A binder for this site has to cover aromatic and aliphatic side chains that lie among glutamates and exposed backbone groups. The chemical problem is to bury the greasy surface without stranding the polar groups beside it. The target is a DUF7674 domain-containing protein from Burkholderiales, possibly just one domain of it, and the binder is an 87-residue helical miniprotein.

Target sequence: MIEQNQVMPLLLQACPSFEEDWLAHLAEYGDEPLLYVIAGDLARHLLMLHRAGRDQELIPVVGAIEHMHVEGSLWVKEFATIGILEGVQNVWAHDRASLNEFEQMLGPESRRWWLGLNDFWDGKTAQVLPSA

Starting binder: MSKKKKEIERILQEYVDKAQELVKDNGDLDEDELEELFEEAADELRDVVEEALEEDDDDDDELEEIIELYDEFVRILRSVFGFRRGQ

Folding the sequences together gives this model.
Amino acid sequence: MIEQNQVMPLLLQACPSFEEDWLAHLAEYGDEPLLYVIAGDLARHLLMLHRAGRDQELIPVVGAIEHMHVEGSLWVKEFATIGILEGVQNVWAHDRASLNEFEQMLGPESRRWWLGLNDFWDGKTAQVLPSA
Amino acid sequence: MSKKKKEIERILQEYVDKAQELVKDNGDLDEDELEELFEEAADELRDVVEEALEEDDDDDDELEEIIELYDEFVRILRSVFGFRRGQ
């Protein structure tokens, strides 16, 4: 089971180019990093990579997200969904083609949560649940 | 403006943590407590935006960023509550 304290090491291993942003966050916020803020920063970094033609670097990140959805604690599954996936949806909102490409990269469990988020925001469900 | 951005960011994380603790501690989900927590978070975030507007700053681009962060963070909080209701 992946616990909360393993999330950042997992993400940095998957996306080494994000380390500069992580270190900047630590310099700003000290010993208590703001993980939901970091998730937004990650979504912005991933968009920059995508727009720079560096999709090969996104593949391990999507794999890490899938691993968190499959093996994560409740907190980790929540962070992967609401922090990371919703973060990507929010940050990439005005670039529909890029959003569609990111969705196509998702593993099967992450895709269930991605669709569940969509259902929640479309008003089809009152809760965020993984889609059938 | 950097101070306002950091303030909004701390508020977001604070209320995400509170929402997660509230459900964990109660065992059962108390909808009234969740709605009250959301209203408190929304009020605090709105106060930061209003303070930024009152500073009479010519930096409209930073003010627009603050407003966009407010909108994004309100959505994140609603999703956290939606997630916790499903558990």

Structures and outcomes alike are computed, with each change judged from a predicted interface rather than measured. All substitutions are in the binder, and each mutant is built on and compared with the best design so far.

The first mutant combines Gln20Leu and Gly82Leu. Gln20, on helix 1, hydrogen-bonds to target Trp75 and Glu78, while Gly82, at the end of helix 3, makes a backbone hydrogen bond with target Val128. Predicted affinity falls. Leu20 lies against target Trp75 without those polar bonds, and Leu82 reaches target Phe120 while keeping the backbone bond. Binder Arg84 gains its own backbone bond to target Val128, but binder Ser79 loses a bond to target Trp121. These mixed changes leave the drop unexplained.

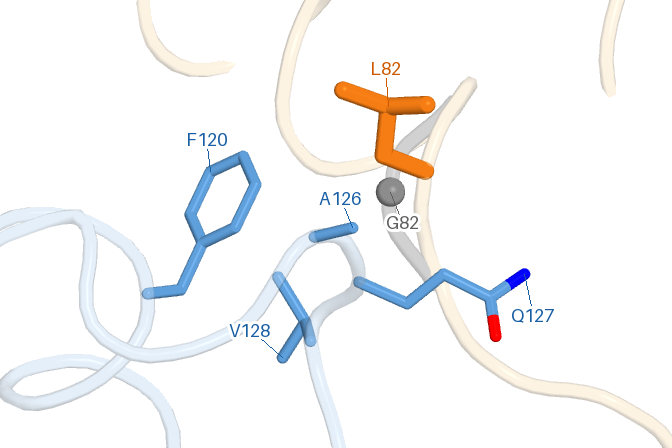
Gly82Leu near target Phe120 and Val128, with the old side chain gray, the new one orange and target residues blue. In every panel, a dashed line is a polar contact in that particular model; the text follows the consensus of the predictions, so the two can differ.

The next mutant carries Glu9Ile, Arg10Asp, Gly82Ser and Phe83Leu. Binder Glu9 and Arg10 meet target Tyr29, and Gly82 pairs with the target backbone. Phe83, in the loop after helix 3, sits among target Leu74, Lys77, Glu78, Ile82, Trp113 and Val128. Predicted affinity falls sharply, and the binder cannot be placed reliably. Leucine may underfill the ring's pocket, though any of the substitutions could contribute.

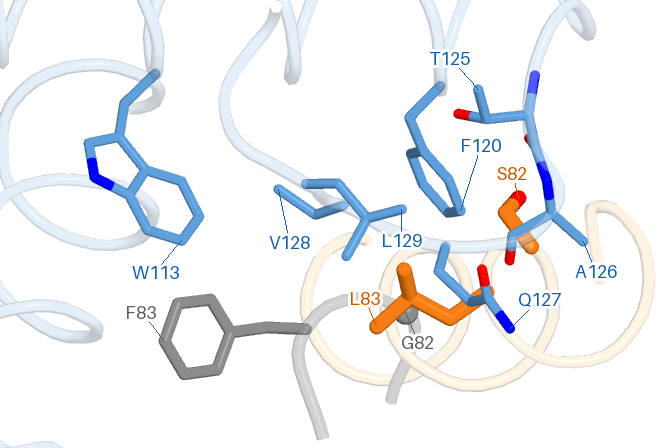
Phe83Leu and Gly82Ser, overlaid on the earlier pose, near target Trp113, Phe120 and Val128.

Glu72Ile and Arg75Gly change helix 3, where Glu72 rests on target Asn90 and Arg75 on target Trp121. The pair is computed to be favorable and becomes the best design so far. Ile72 keeps the contact, while Gly75 only grazes target Glu86 and Trp121. Removing long, charged side chains may ease crowding or the cost of shedding water, but the two effects cannot be separated.

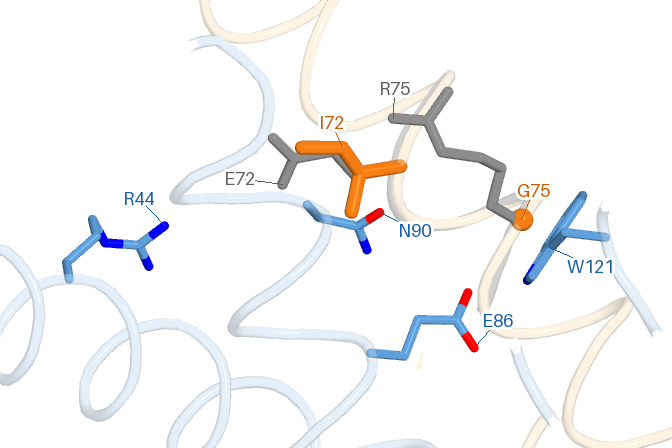
Arg75Gly and Glu72Ile near target Arg44, Glu86, Asn90 and Trp121.

Leu12Trp, Gln13Asn, Val16Ile and Ser79Phe come next. Binder Leu12 brushes target Tyr36, Val16 leans on it, and Gln13 hydrogen-bonds to the backbone of target Leu35 and Tyr36. Ser79 touches target Ile82 and bonds to target Glu86 and Trp121. The combination is computed to be strongly unfavorable, with no dependable pose. Asparagine may be too short to reach the backbone, and phenylalanine too large for the serine's place.

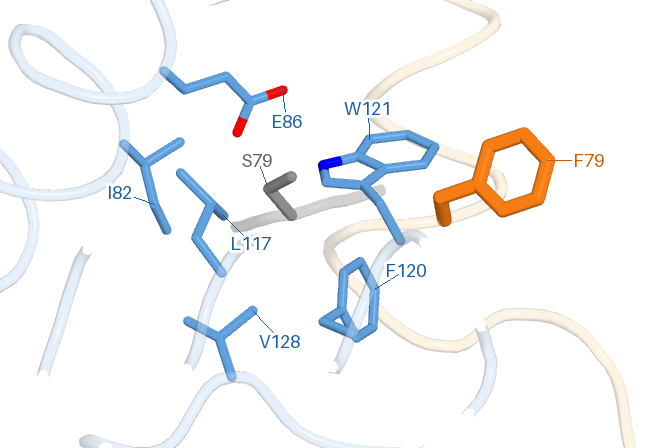
Ser79Phe, overlaid on the earlier pose, among target Ile82, Glu86, Phe120 and Trp121.

Another mutant pairs Glu9Leu with Gln20Lys. Glu9 bonds to target Tyr29 and touches target Val37, and Gln20 bonds to target Trp75 and Glu78. Predicted affinity falls steeply. Leu9 retains only the valine contact, Lys20 forms a salt bridge with target Glu78, and binder Val80 leaves target Ile82. The bridge may not repay the cost of bringing a charge beside aromatic rings, although Leu9 could also be responsible.

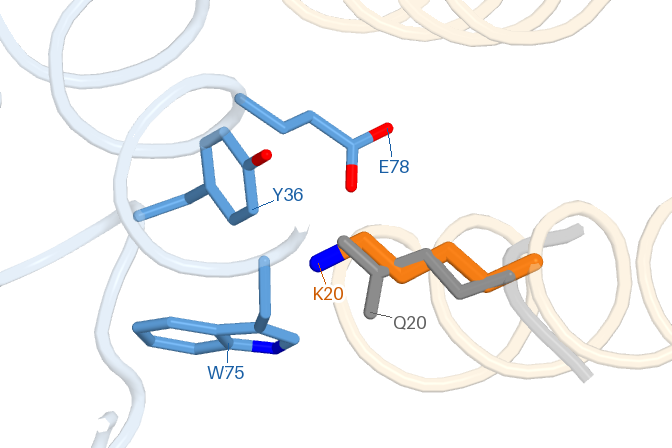
Gln20Lys near target Tyr36, Trp75 and Glu78.

Leu12Met, Gln13Phe and Phe83Met alter the light touch on target Tyr36, the hydrogen bonds to the backbone there, and the ring beside target Trp113. A large fall in predicted affinity follows. Met12 gains contact with target Tyr36, but Phe13 touches only target Leu34 and its side chain cannot replace the amide's bonds. Met83 keeps most of its neighbors, yet a flexible thioether probably fills the pocket less well than a flat ring.

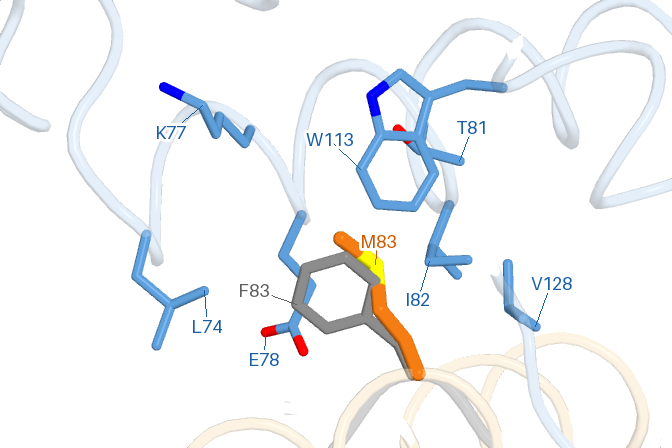
Phe83Met among target Glu78, Ile82, Trp113 and Val128.

The following mutant has Ile67Glu, Ile72Glu, Ser79Gly and Gln87Ala. Binder Ile67 has no lasting partner, Ile72 touches target Asn90, Ser79 bonds to target Glu86 and Trp121, and Gln87 touches target Leu74. The set is computed to be unfavorable. The restored Glu72 forms a salt bridge with target Arg44 and Ala87 keeps its contact, but Gly79 only skims its surroundings. Losing the hydroxyl is a plausible cost, as is weakening the helix with glycine.

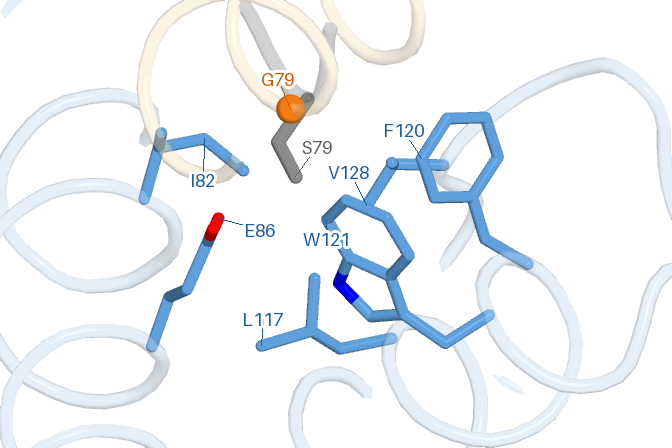
Ser79Gly near target Ile82, Glu86, Phe120 and Trp121.

Glu9Lys, Arg78Lys and Gly82Leu are tried together. Binder Glu9 meets target Tyr29 and Val37, Arg78 lies on target Trp121, and Gly82 offers only its backbone to target Val128. Predicted affinity rises, and all three are carried forward. Lys9 keeps the valine contact, while Lys78 and Leu82 both reach target Phe120. As in the first mutant, binder Arg84 gains a backbone bond to target Val128, here giving up its salt bridge to target Glu78. Covering the Phe120 ring may help, and so may reversing a charge near the target's acidic residues. Leu82 has now appeared with both outcomes, so it cannot take the credit alone.

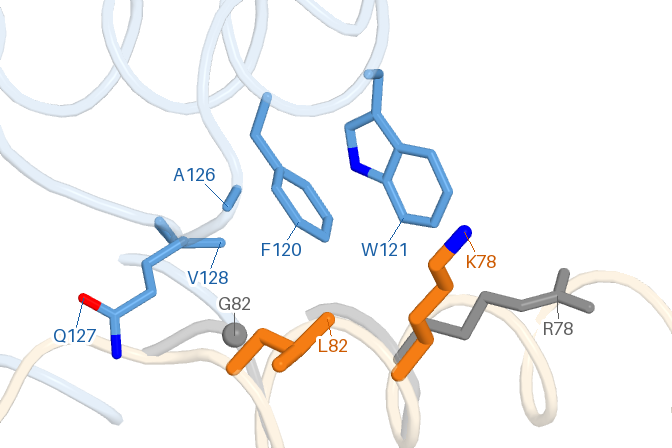
Gly82Leu and Arg78Lys near target Phe120, Trp121 and Val128.

The next mutant brings Gln20Tyr, Ile76Arg, Ser79His and Phe83Met. Gln20 bonds to target Trp75 and Glu78, Ile76 lightly touches target Tyr36 and Ile82, Ser79 bonds to target Glu86, and Phe83 fills its pocket. Predicted affinity falls a long way, and the pose becomes uncertain. Larger polar groups at 76 and 79 may crowd the center of the interface just as the ring at 83 is lost.

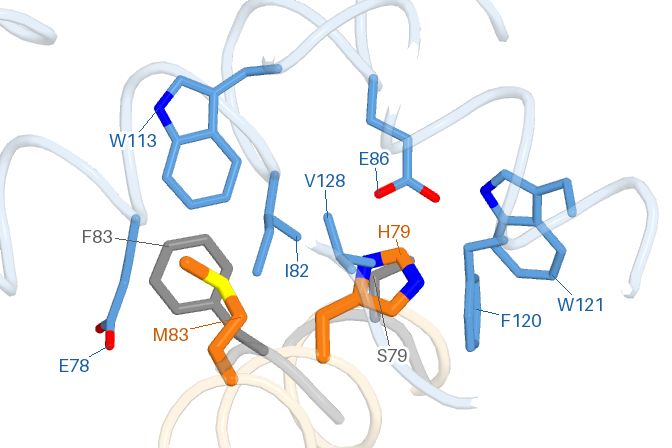
Phe83Met and Ser79His near target Ile82, Glu86, Trp113 and Trp121.

Arg10Met, Gly75Val and Arg85Lys follow. Arg10 lies along target Tyr29, Gly75 grazes target Trp121, and Arg85, in the terminal loop, touches target Leu74 and forms a salt bridge with target Glu78. This mutant is computed to be unfavorable. Val75 contacts the tryptophan, but Met10 hardly reaches the tyrosine and Lys85 loses both partners. Binder Arg84 takes over the salt bridge and drops its backbone bond to target Val128. That rearrangement may be the cost, or position 75 may prefer minimal bulk.

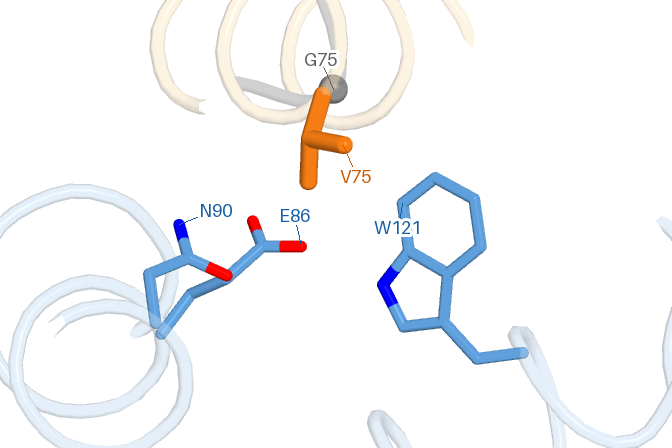
Gly75Val near target Glu86, Asn90 and Trp121.

Lys6Val, Lys9Gln, Val80Asn and Phe83Lys span both ends of the interface. Lys6 touches target Tyr29 and pairs with target Glu28, Lys9 touches target Val37, and Val80 and Phe83 both meet target Ile82. The change is computed to be highly unfavorable, and no trustworthy pose emerges. Polar groups probably suit the greasy patch around target Ile82 poorly, and valine cannot form the salt bridge.

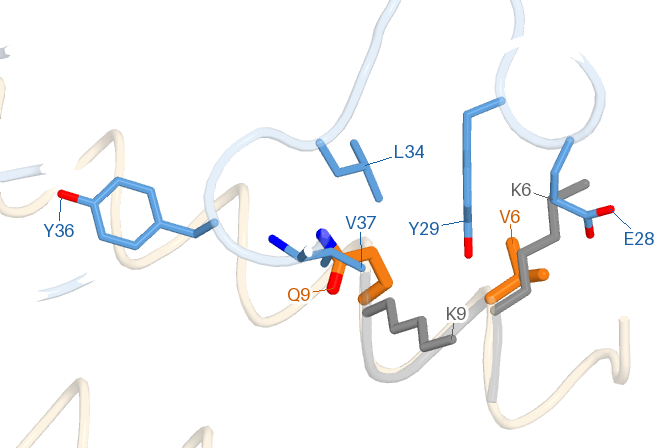
Lys6Val and Lys9Gln, overlaid on the earlier pose, near target Glu28, Tyr29 and Val37.

Another mutant combines Lys6Arg, Arg10Lys, Gln20Leu and Leu34Arg. Lys6 pairs with target Glu28, both Lys6 and Arg10 touch target Tyr29, and Gln20 bonds to target Trp75 and Glu78. Binder Leu34, on helix 2, has no regular partner. Predicted affinity rises, making this the best design so far. Arg6 and Lys10 preserve the salt bridge and ring contacts, and Arg34 just reaches target Gln127. Leu20 now lies on target Tyr36, where in the first mutant it met target Trp75. Binder Met1 joins target Glu28 and Tyr29, and Gln13 adds a bond to the backbone of target Val37. Helix 1 seems better seated, though no substitution is isolated.

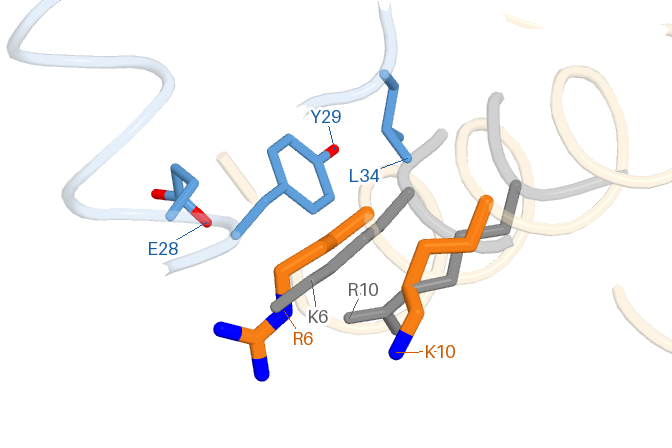
Lys6Arg and Arg10Lys near target Glu28, Tyr29 and Leu34.

Lys5Ile and Arg84Asp come next. Lys5 makes no persistent contact, whereas Arg84 touches target Gln127 and Leu129 and shares a backbone bond with target Val128. Predicted affinity is essentially unchanged, and neither is kept. Ile5 stays clear of the target, and Asp84 retains the backbone bond and the leucine contact. Tolerance of a charge reversal suggests that position 84 works mainly through its backbone.

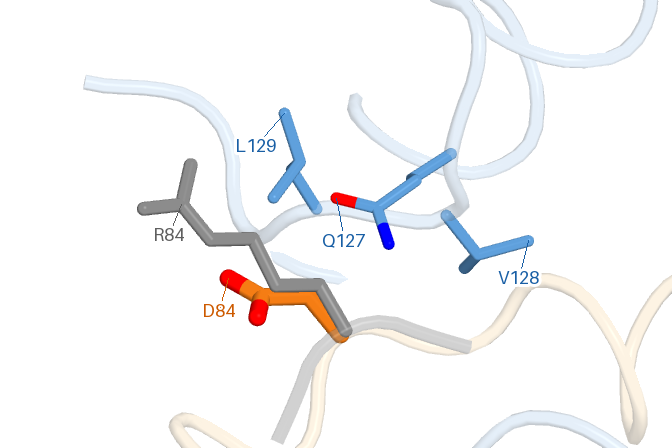
Arg84Asp beside target Gln127, Val128 and Leu129.

Glu31Ile, Leu82Asn, Phe83Tyr and Arg85Asp are then combined. Glu31, on helix 2, touches target Gln127, Leu82 covers target Phe120, Phe83 occupies its pocket, and Arg85 pairs with target Glu78. Predicted affinity falls markedly. Ile31, Asn82 and Tyr83 keep the same partners, but Asp85 loses the salt bridge and helix 1 sheds contacts. Likely costs are an acid near a glutamate and new polar groups against hydrophobic surface.

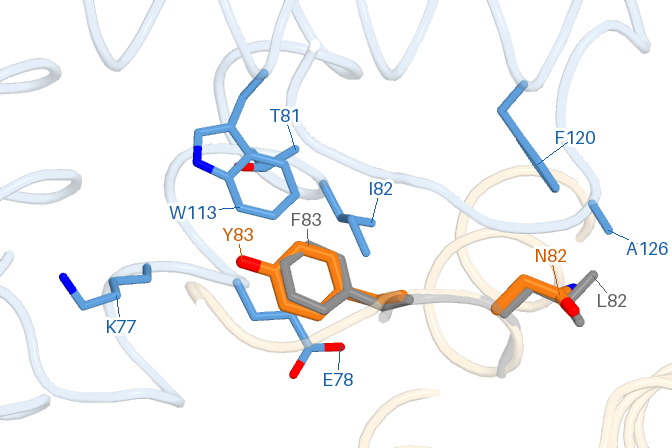
Phe83Tyr and Leu82Asn near target Glu78, Ile82, Trp113 and Phe120.

The next mutant joins Asp28Gly and Glu64Ala, at binder positions without stable target contacts, to Arg84Asp, at the backbone link to target Val128. It is computed to be unfavorable. Gly28 and Ala64 remain out of contact, but this time Asp84 loses the backbone bond. Binder Leu20 picks up target Trp75, and Gln13 loses its bond to target Val37. Since Asp84 was tolerated before, the distant substitutions may be shifting the binder's shape or seating.

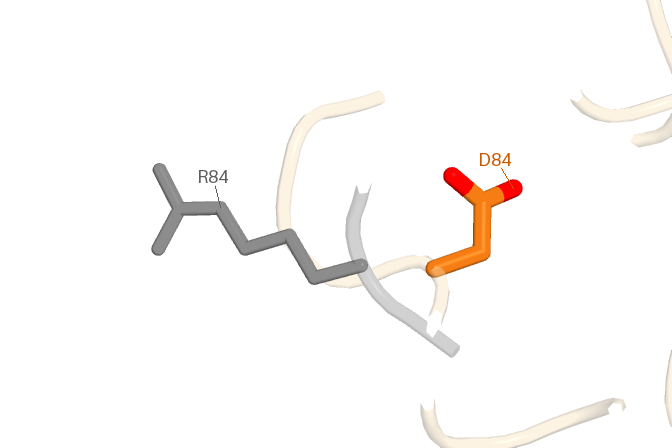
Arg84Asp, with the old binder overlaid on the new pose and no target residue close enough to draw.

Glu31Ile and Ile67Leu change a residue touching target Gln127 and one with no lasting contact. Predicted affinity holds about level, and neither is adopted. Ile31 extends to target Ala126, while Leu67 stays off the interface. The added contact is probably too peripheral to matter.

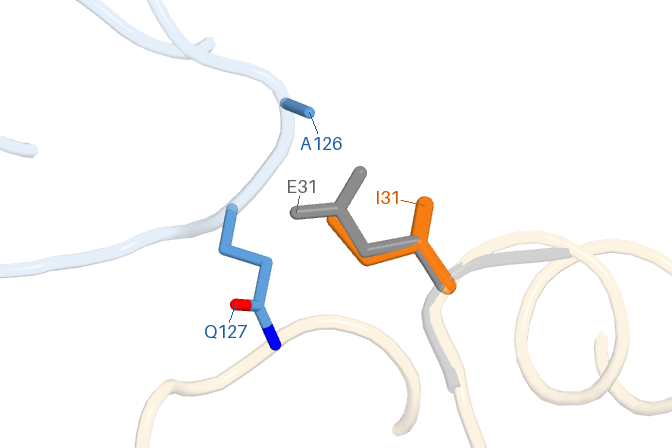
Glu31Ile beside target Ala126 and Gln127.

The best design overall carries Lys6Arg, Glu9Lys, Arg10Lys, Gln20Leu, Leu34Arg, Glu72Ile, Arg75Gly, Arg78Lys and Gly82Leu. Its interface is confidently modelled, and its predicted affinity is far above that of the start.

Final binder: MSKKKREIKKILQEYVDKALELVKDNGDLDEDEREELFEEAADELRDVVEEALEEDDDDDDELEEIIELYDIFVGILKSVFLFRRGQ

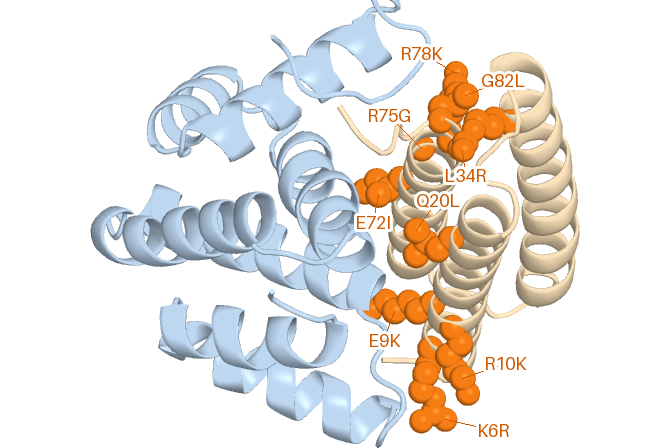
The final complex, with the target pale blue, the binder pale orange and side chains that differ from the start as orange spheres.

The predictions favor phenylalanine at binder position 83, against target Thr81, Ile82, Trp113 and Val128. Every mutant replacing it loses much predicted affinity, although each carries other substitutions too. With the same caveat, they favor Gln13 for bonding to the backbone of target residues 35 to 37, and the small hydroxyl of Ser79 for target Glu86. The preferred design has aliphatic side chains at 16 and 20 on target Tyr36, at 72 by target Asn90, at 76 and 80 on target Ile82, and at 82 on target Phe120. Lys78 lies over target Phe120 and Trp121, and glycine suffices at 75.

At the edges, the predictions favor basic residues at binder positions 6, 9 and 10 near target Glu28, Tyr29 and Val37, and Arg85 opposite target Glu78. They also favor keeping the backbone of binder residues 82 and 84 paired with target Val128. They weigh against extra bulk at 79, polar groups on the hydrophobic patch, and accepting a new salt bridge at the expense of established contacts.